The target is an Inhibitor I9 domain-containing protein from Tremellales.

Target sequence: MADKKVIMQFKKSASAEDKARIVDSLKAKGAQIHNDDNINSRIMPFISLTLPVDHYEGLKAECVDGSHSVVENLEEDQEMRIQA

Starting antibody Fv, numbered sequentially along each chain: VH: DVQLQESGPSLVKPSQTLSLTCSVTGDSVSSGLWSWIRKFPGNRLEYMGYVNYNGNTVYNPSLKSRISITRDTSKNQYYLDLNSVTTEDTATYYCANYLYSYWGQGTLVTVSA VL: DIVLTQSPATLSVTPGNSVSLSCRASQSVFSYFHWYQQKSHESPRLLIKYAKLSVSGIPSRFSGSGSGTDFTLSINSVETEDFGMYFCQQDLGPPGTFGGGTKLEIK

Predicted structure:
């Protein structure tokens, strides 16, 4: 099963309700939330999660475009890596 | 290419269970989202539910008491069971995947005494 | 449930002209929104994903715009093969829901 571990950064202006709706939708589609302690941070709201690769690619394209009203950025969470 | 094909009975009596199979080729039902959608007379589409890659299901709440979606990864198939049907369940039933990029051809199921 | 309202219900157009189809959501679906075409006796076909992203194999005359609650499908220079039903769909929910459709017909 192809999955990506990602950091999803939210816009600071996003309401807690809208962020919760995004997270609930992602869970329904098979995402696993690893850390949501900072989801309502005033400085940098984000979550850590695993997404199926197909969903990551679609959502990432939307973030690069800047068109997503709630999600600011989506980056692959490459844990501390020893270079191959 | 990915192909989906519905199979099952075209006529079901009221109060019985409607059972359909979606056979998938070109992709695995163990990855992605695999949906059932139906189209009523009059062109109204209804999302029925899906099974996702980890085997969990999400159902339309209006059907939750009557619907079951399952899969068999060894046969690369997934299934719809709709219990206690009435004539209002007469529709064309489609299986579909992912962002609904691939749809089966649809199968008309008539519920009639 | 999130209700999608499509307008107009029927749109008559002469081939070669451009049209826009509207879909409104009862609450924000952000960009979890897609457009489909369904011709008589065919399965639905995905035209636009995530409000405005292109889909492989779909002619470039189809484009989408909008986010949140108001979405538009544009068909630049309609061709005779474009006549049929058009549906919008949101998949933020559960459940995902469809609009009631717009019939595109020859004027």

Nothing here was measured; every structure and every effect on binding is a computed prediction.

## Mutant 1: heavy-chain 30 and 33

The changes are heavy-chain S30→T and L33→Y. S30 has no lasting target contact, while L33 rests against target K29. What the pair produces is essentially unaltered predicted binding, and the starting design remains the parent.

T30 stays free. Y33 hydrogen-bonds to the backbone of target K29 and G30 and touches K29, P52 and H55, but these added contacts bring no evident gain.

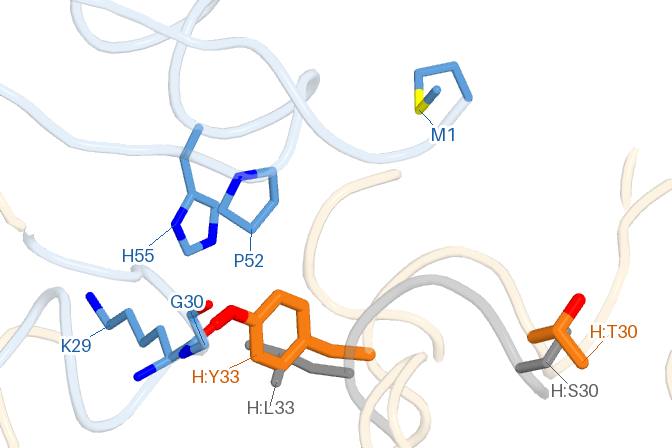
Heavy-chain S30→T and L33→Y (old side chains gray, new orange) with target M1, K29, G30, P52 and H55 (blue). Dashes in these pictures mark polar contacts in a single prediction; only those that persist from model to model count as bonds in the text.

## Mutant 2: light-chain 91

Light-chain D91→H replaces an aspartate that holds target K29 by a salt bridge and a backbone hydrogen bond. When it is introduced, predicted binding declines sharply, and the parent is kept.

The mutant has no reliable modelled placement. Loss of the negative charge facing the lysine is the likely cause.

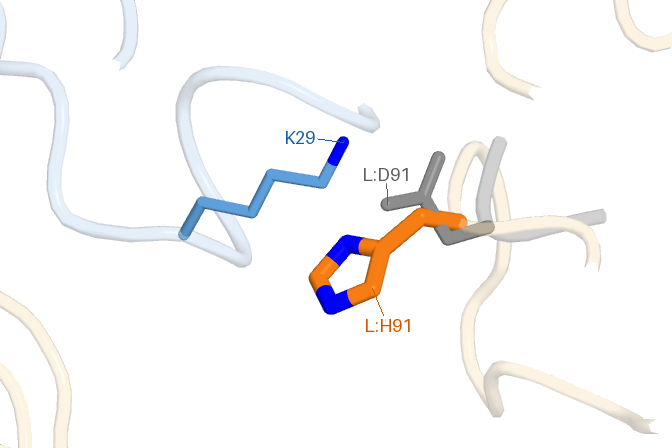
Light-chain D91→H with target K29.

## Mutant 3: heavy-chain 30

Heavy-chain S30→W enlarges a residue with no regular partner. Its predicted effect on binding: a probable wash, so the parent stays.

The tryptophan also finds no partner, although light-chain F30 now meets target R21. Position 30 of the heavy chain seems too peripheral to matter much.

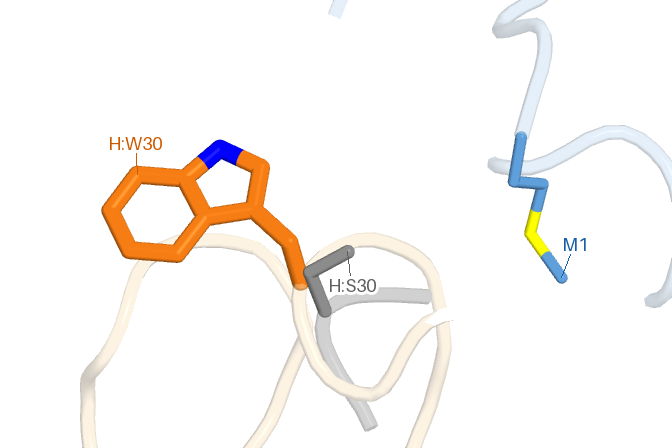
Heavy-chain S30→W with target M1.

## Mutant 4: heavy-chain 98

Heavy-chain Y98→K removes a ring lying against target D54. Should this change be made, recognition is predicted to deteriorate severely, so the tyrosine stays.

Lysine might seem a natural partner for aspartate, but no dependable complex emerges. The site probably needs the ring's surface, or tolerates positive charge poorly.

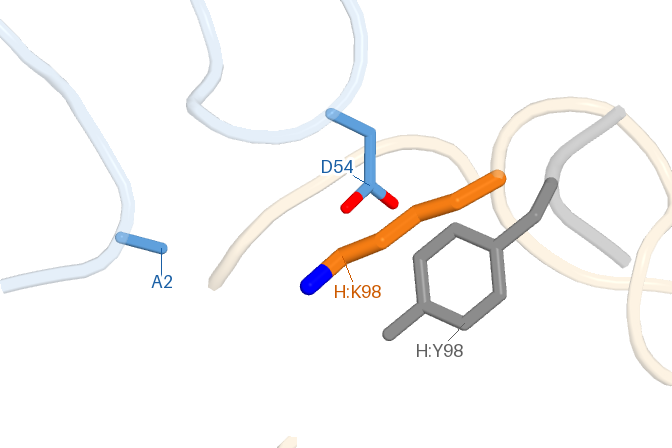
Heavy-chain Y98→K with target A2 and D54.

## Mutant 5: light-chain 53 and 91

Light-chain L53→N alters a residue grazing target G58 and A61, and light-chain D91→W replaces the partner of target K29. With both, the modelled antibody appears to bind far less tightly, and neither is kept.

The new contacts are too uncertain to read. Losing the aspartate could suffice, as in mutant 2, though N53 may contribute.

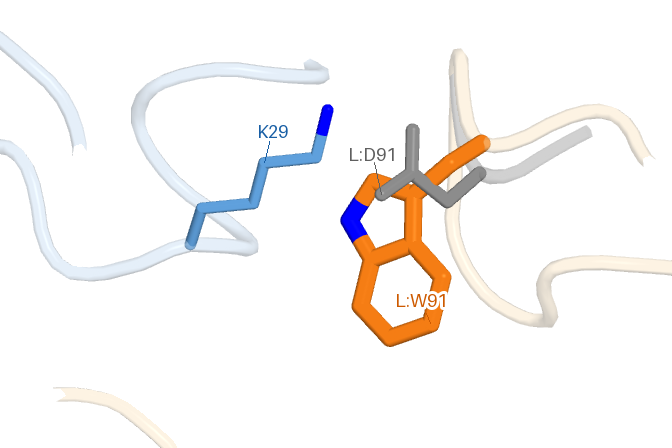
Light-chain D91→W with target K29.

## Mutant 6: light-chain 31

Light-chain S31→H replaces a serine hydrogen-bonded to target E62. The model reports about the same binding, and the parent stands.

H31 touches target E62 and H68 without that bond, while light-chain F30 lets go of H68. Light-chain K52 and L92 gain contacts with target S67 and R21, respectively. Gains and losses plausibly cancel.

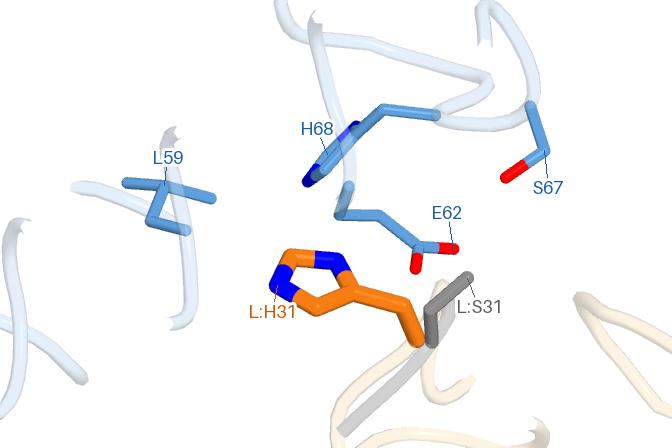
Light-chain S31→H with target L59, E62, S67 and H68.

## Mutant 7: light-chain 52

Light-chain K52→R exchanges a lysine salt-bridged to target D65. What this produces is much the same predicted binding, and it is not adopted.

Arginine keeps the bridge and adds a hydrogen bond to target S67. Either positive side chain apparently serves.

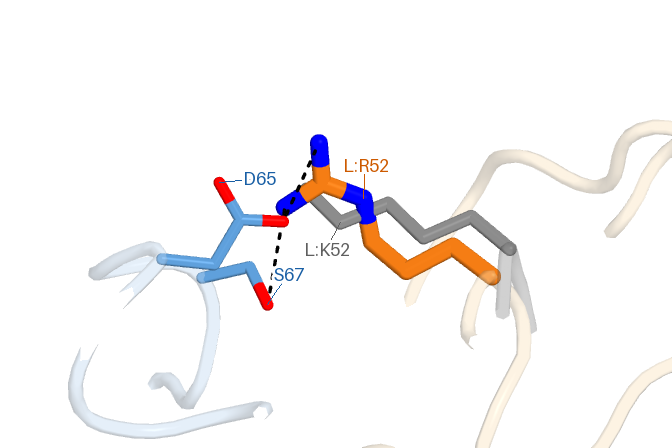
Light-chain K52→R with target D65 and S67.

## Mutant 8: light-chain 32

Light-chain Y32→F removes the hydroxyl from a ring touching target I22. When it enters the parent, predicted binding improves, and this mutant becomes the new parent.

F32 contacts target I22, L26, K29 and L59, a largely nonpolar helical patch. Burying a hydroxyl without a partner is costly, so the bare ring probably settles in more readily. Light-chain Y50 also gains a hydrogen bond to target H55.

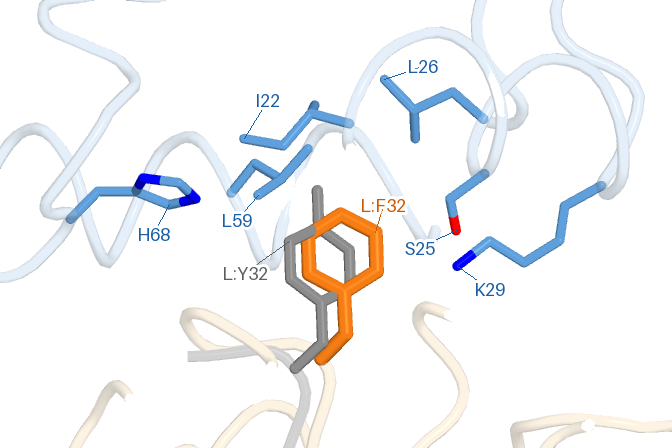
Light-chain Y32→F with target I22, S25, L26, K29, L59 and H68.

## Mutant 9: heavy-chain 52 and 58, light-chain 93

Heavy-chain N52→L and V58→F accompany light-chain G93→D. N52 brushes target A28 and G30, V58 rests on A28, and G93 has no regular partner. Their predicted effect on binding: a probable improvement, and all three are carried forward.

L52 lies against target K29 and G30, F58 covers A28, and D93 just reaches R21. Better nonpolar cover at the helix end may be responsible, but no change is tested alone.

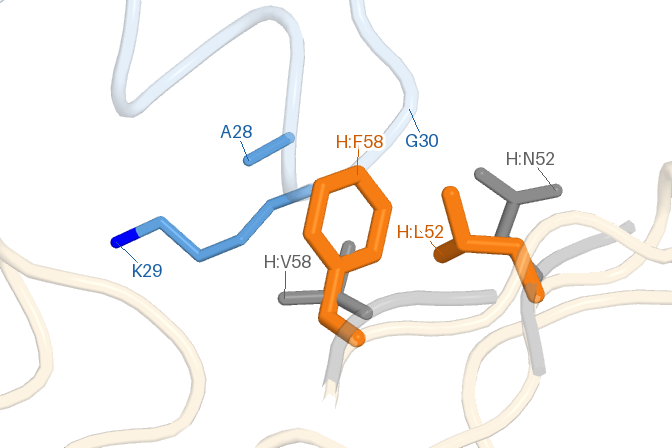
Heavy-chain N52→L and V58→F with target A28, K29 and G30.

## Mutant 10: heavy-chain 53

Heavy-chain Y53→P removes a tyrosine that touches target G30 and hydrogen-bonds to its backbone. Should it be made, recognition is expected to continue nearly unaltered. The parent is retained.

Proline makes no lasting contact, suggesting that the tyrosine's interactions are dispensable.

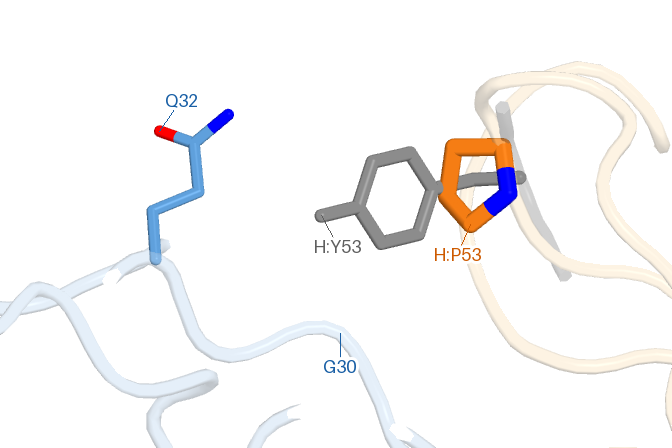
Heavy-chain Y53→P with target G30 and Q32.

## Mutant 11: heavy-chain 99, light-chain 28 and 91

Heavy-chain L99→R joins light-chain S28→I and D91→Y. L99 touches target D54, while S28 and D91 make backbone hydrogen bonds to target R21 and K29, respectively. With these changes, the antibody is predicted to bind much less tightly, and all are dropped.

Both backbone bonds survive and R99 salt-bridges to target D54, but heavy-chain Y98 loses target H55. Removing the aspartate is again suspect, although the arginine may share the blame.

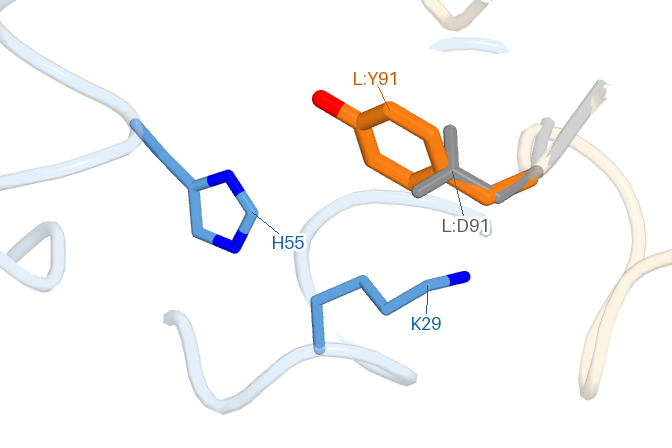
Light-chain D91→Y with target K29 and H55.

## Mutant 12: heavy-chain 33, light-chain 51

Heavy-chain L33→N replaces a leucine against target K29, and light-chain A51→V enlarges a residue with no stable contact. The model reports improved binding, and both pass into the parent.

N33 only skims target K29, whereas V51 reaches E62. Light-chain F32 and Y50 gain contacts with target S25 and L59, respectively. The light chain may sit more snugly, though either change could be responsible.

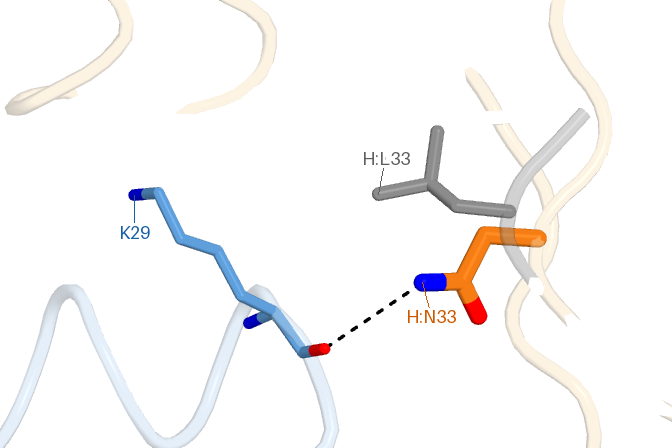
Heavy-chain L33→N with target K29.

## Mutant 13: heavy-chain 98, light-chain 32

Heavy-chain Y98→R and light-chain F32→L replace two rings, the first against target H55, the second against I22, S25, L26, K29 and L59. What they produce is far weaker predicted binding, and both are discarded.

L32 scarcely reaches its patch, and R98 brings positive charge near target K29. Repulsion would fit mutant 4, but lost packing could matter as much.

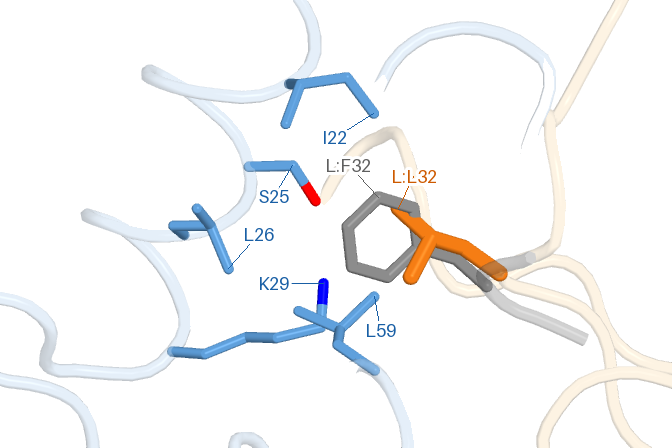
Light-chain F32→L with target I22, S25, L26, K29 and L59.

## Mutant 14: heavy-chain 100, light-chain 28

Heavy-chain Y100→G removes a ring now without a stable contact, and light-chain S28→L replaces a serine grazing target R21. When both are introduced, predicted binding improves, giving a new parent.

Neither new residue engages the target steadily, so direct contacts do not explain the gain. Light-chain K49 acquires a salt bridge to target E57, and light-chain F30 and S31 hydrogen-bond to target H68 and E62, respectively, perhaps through a small repositioning.

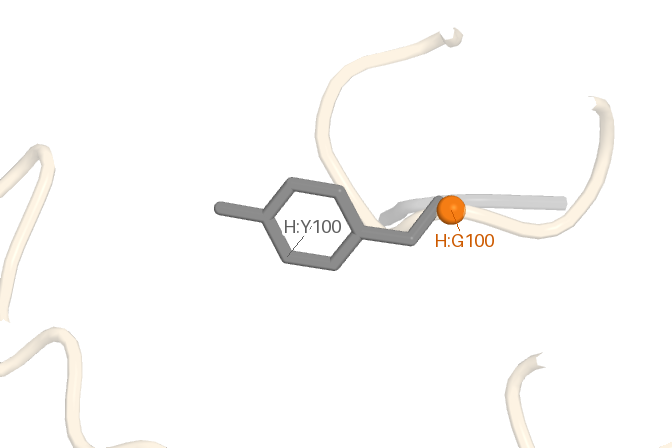
Heavy-chain Y100→G, with no target residue near enough to draw.

## Mutant 15: heavy-chain 31, light-chain 92

Heavy-chain S31→L alters a residue brushing target M1. Light-chain L92→D replaces a leucine that lies against target R21 and makes a backbone hydrogen bond to S25. Their predicted effect on binding: a probable large impairment, so neither is kept.

L31 still only brushes target M1. D92 keeps the backbone bond and salt-bridges to target R21, yet heavy-chain L52 and Y53 stop packing against target G30. The new ion pair may repay lost packing poorly, though the two changes are not separated.

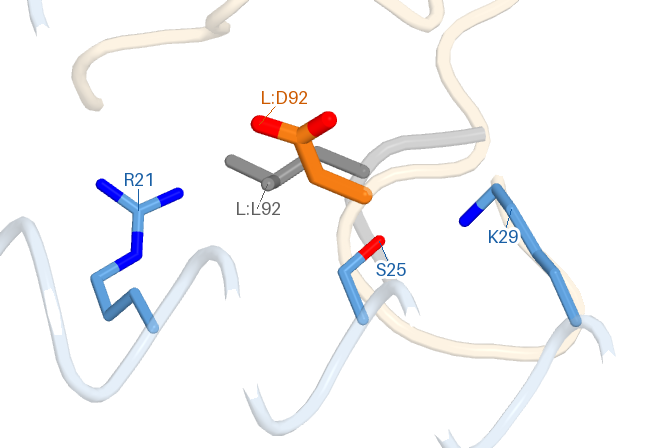
Light-chain L92→D with target R21, S25 and K29.

## The resulting antibody

Mutant 14 is the best design, predicted to bind far better than the start. It carries heavy-chain L33→N, N52→L, V58→F and Y100→G, and light-chain S28→L, Y32→F, A51→V and G93→D.

Final sequence: VH: DVQLQESGPSLVKPSQTLSLTCSVTGDSVSSGNWSWIRKFPGNRLEYMGYVLYNGNTFYNPSLKSRISITRDTSKNQYYLDLNSVTTEDTATYYCANYLGSYWGQGTLVTVSA VL: DIVLTQSPATLSVTPGNSVSLSCRASQLVFSFFHWYQQKSHESPRLLIKYVKLSVSGIPSRFSGSGSGTDFTLSINSVETEDFGMYFCQQDLDPPGTFGGGTKLEIK

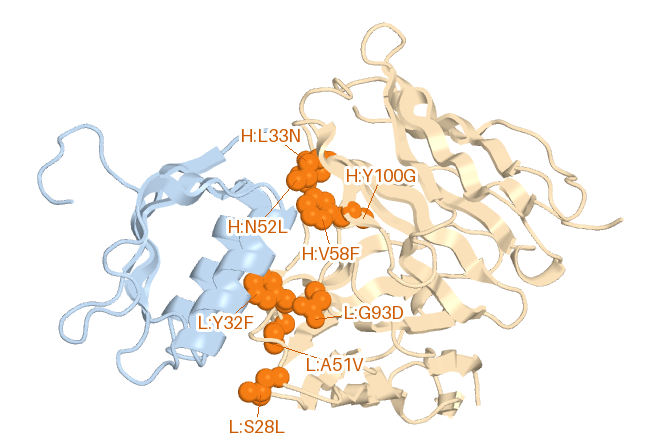
The final complex, with the target pale blue, the antibody pale orange and changed side chains as orange spheres.

The predictions favor an interface built around target K29: an acid at light-chain 91, a hydroxyl-free aromatic ring at light-chain 32 that also covers target I22 and L26, and a tyrosine at heavy-chain 98 that also meets target H55. Lysine or arginine at light-chain 52 suits target D65. Nonpolar side chains at heavy-chain 52 and 58 and light-chain 51 and 92 also appear favored, though only on the evidence of combined changes.

Heavy-chain 30, 33 and 53 seem tolerant. The predictions argue against replacing light-chain D91 or putting positive charge at heavy-chain 98, and less firmly against shrinking light-chain F32 or trading the leucines at heavy-chain 99 and light-chain 92 for salt bridges.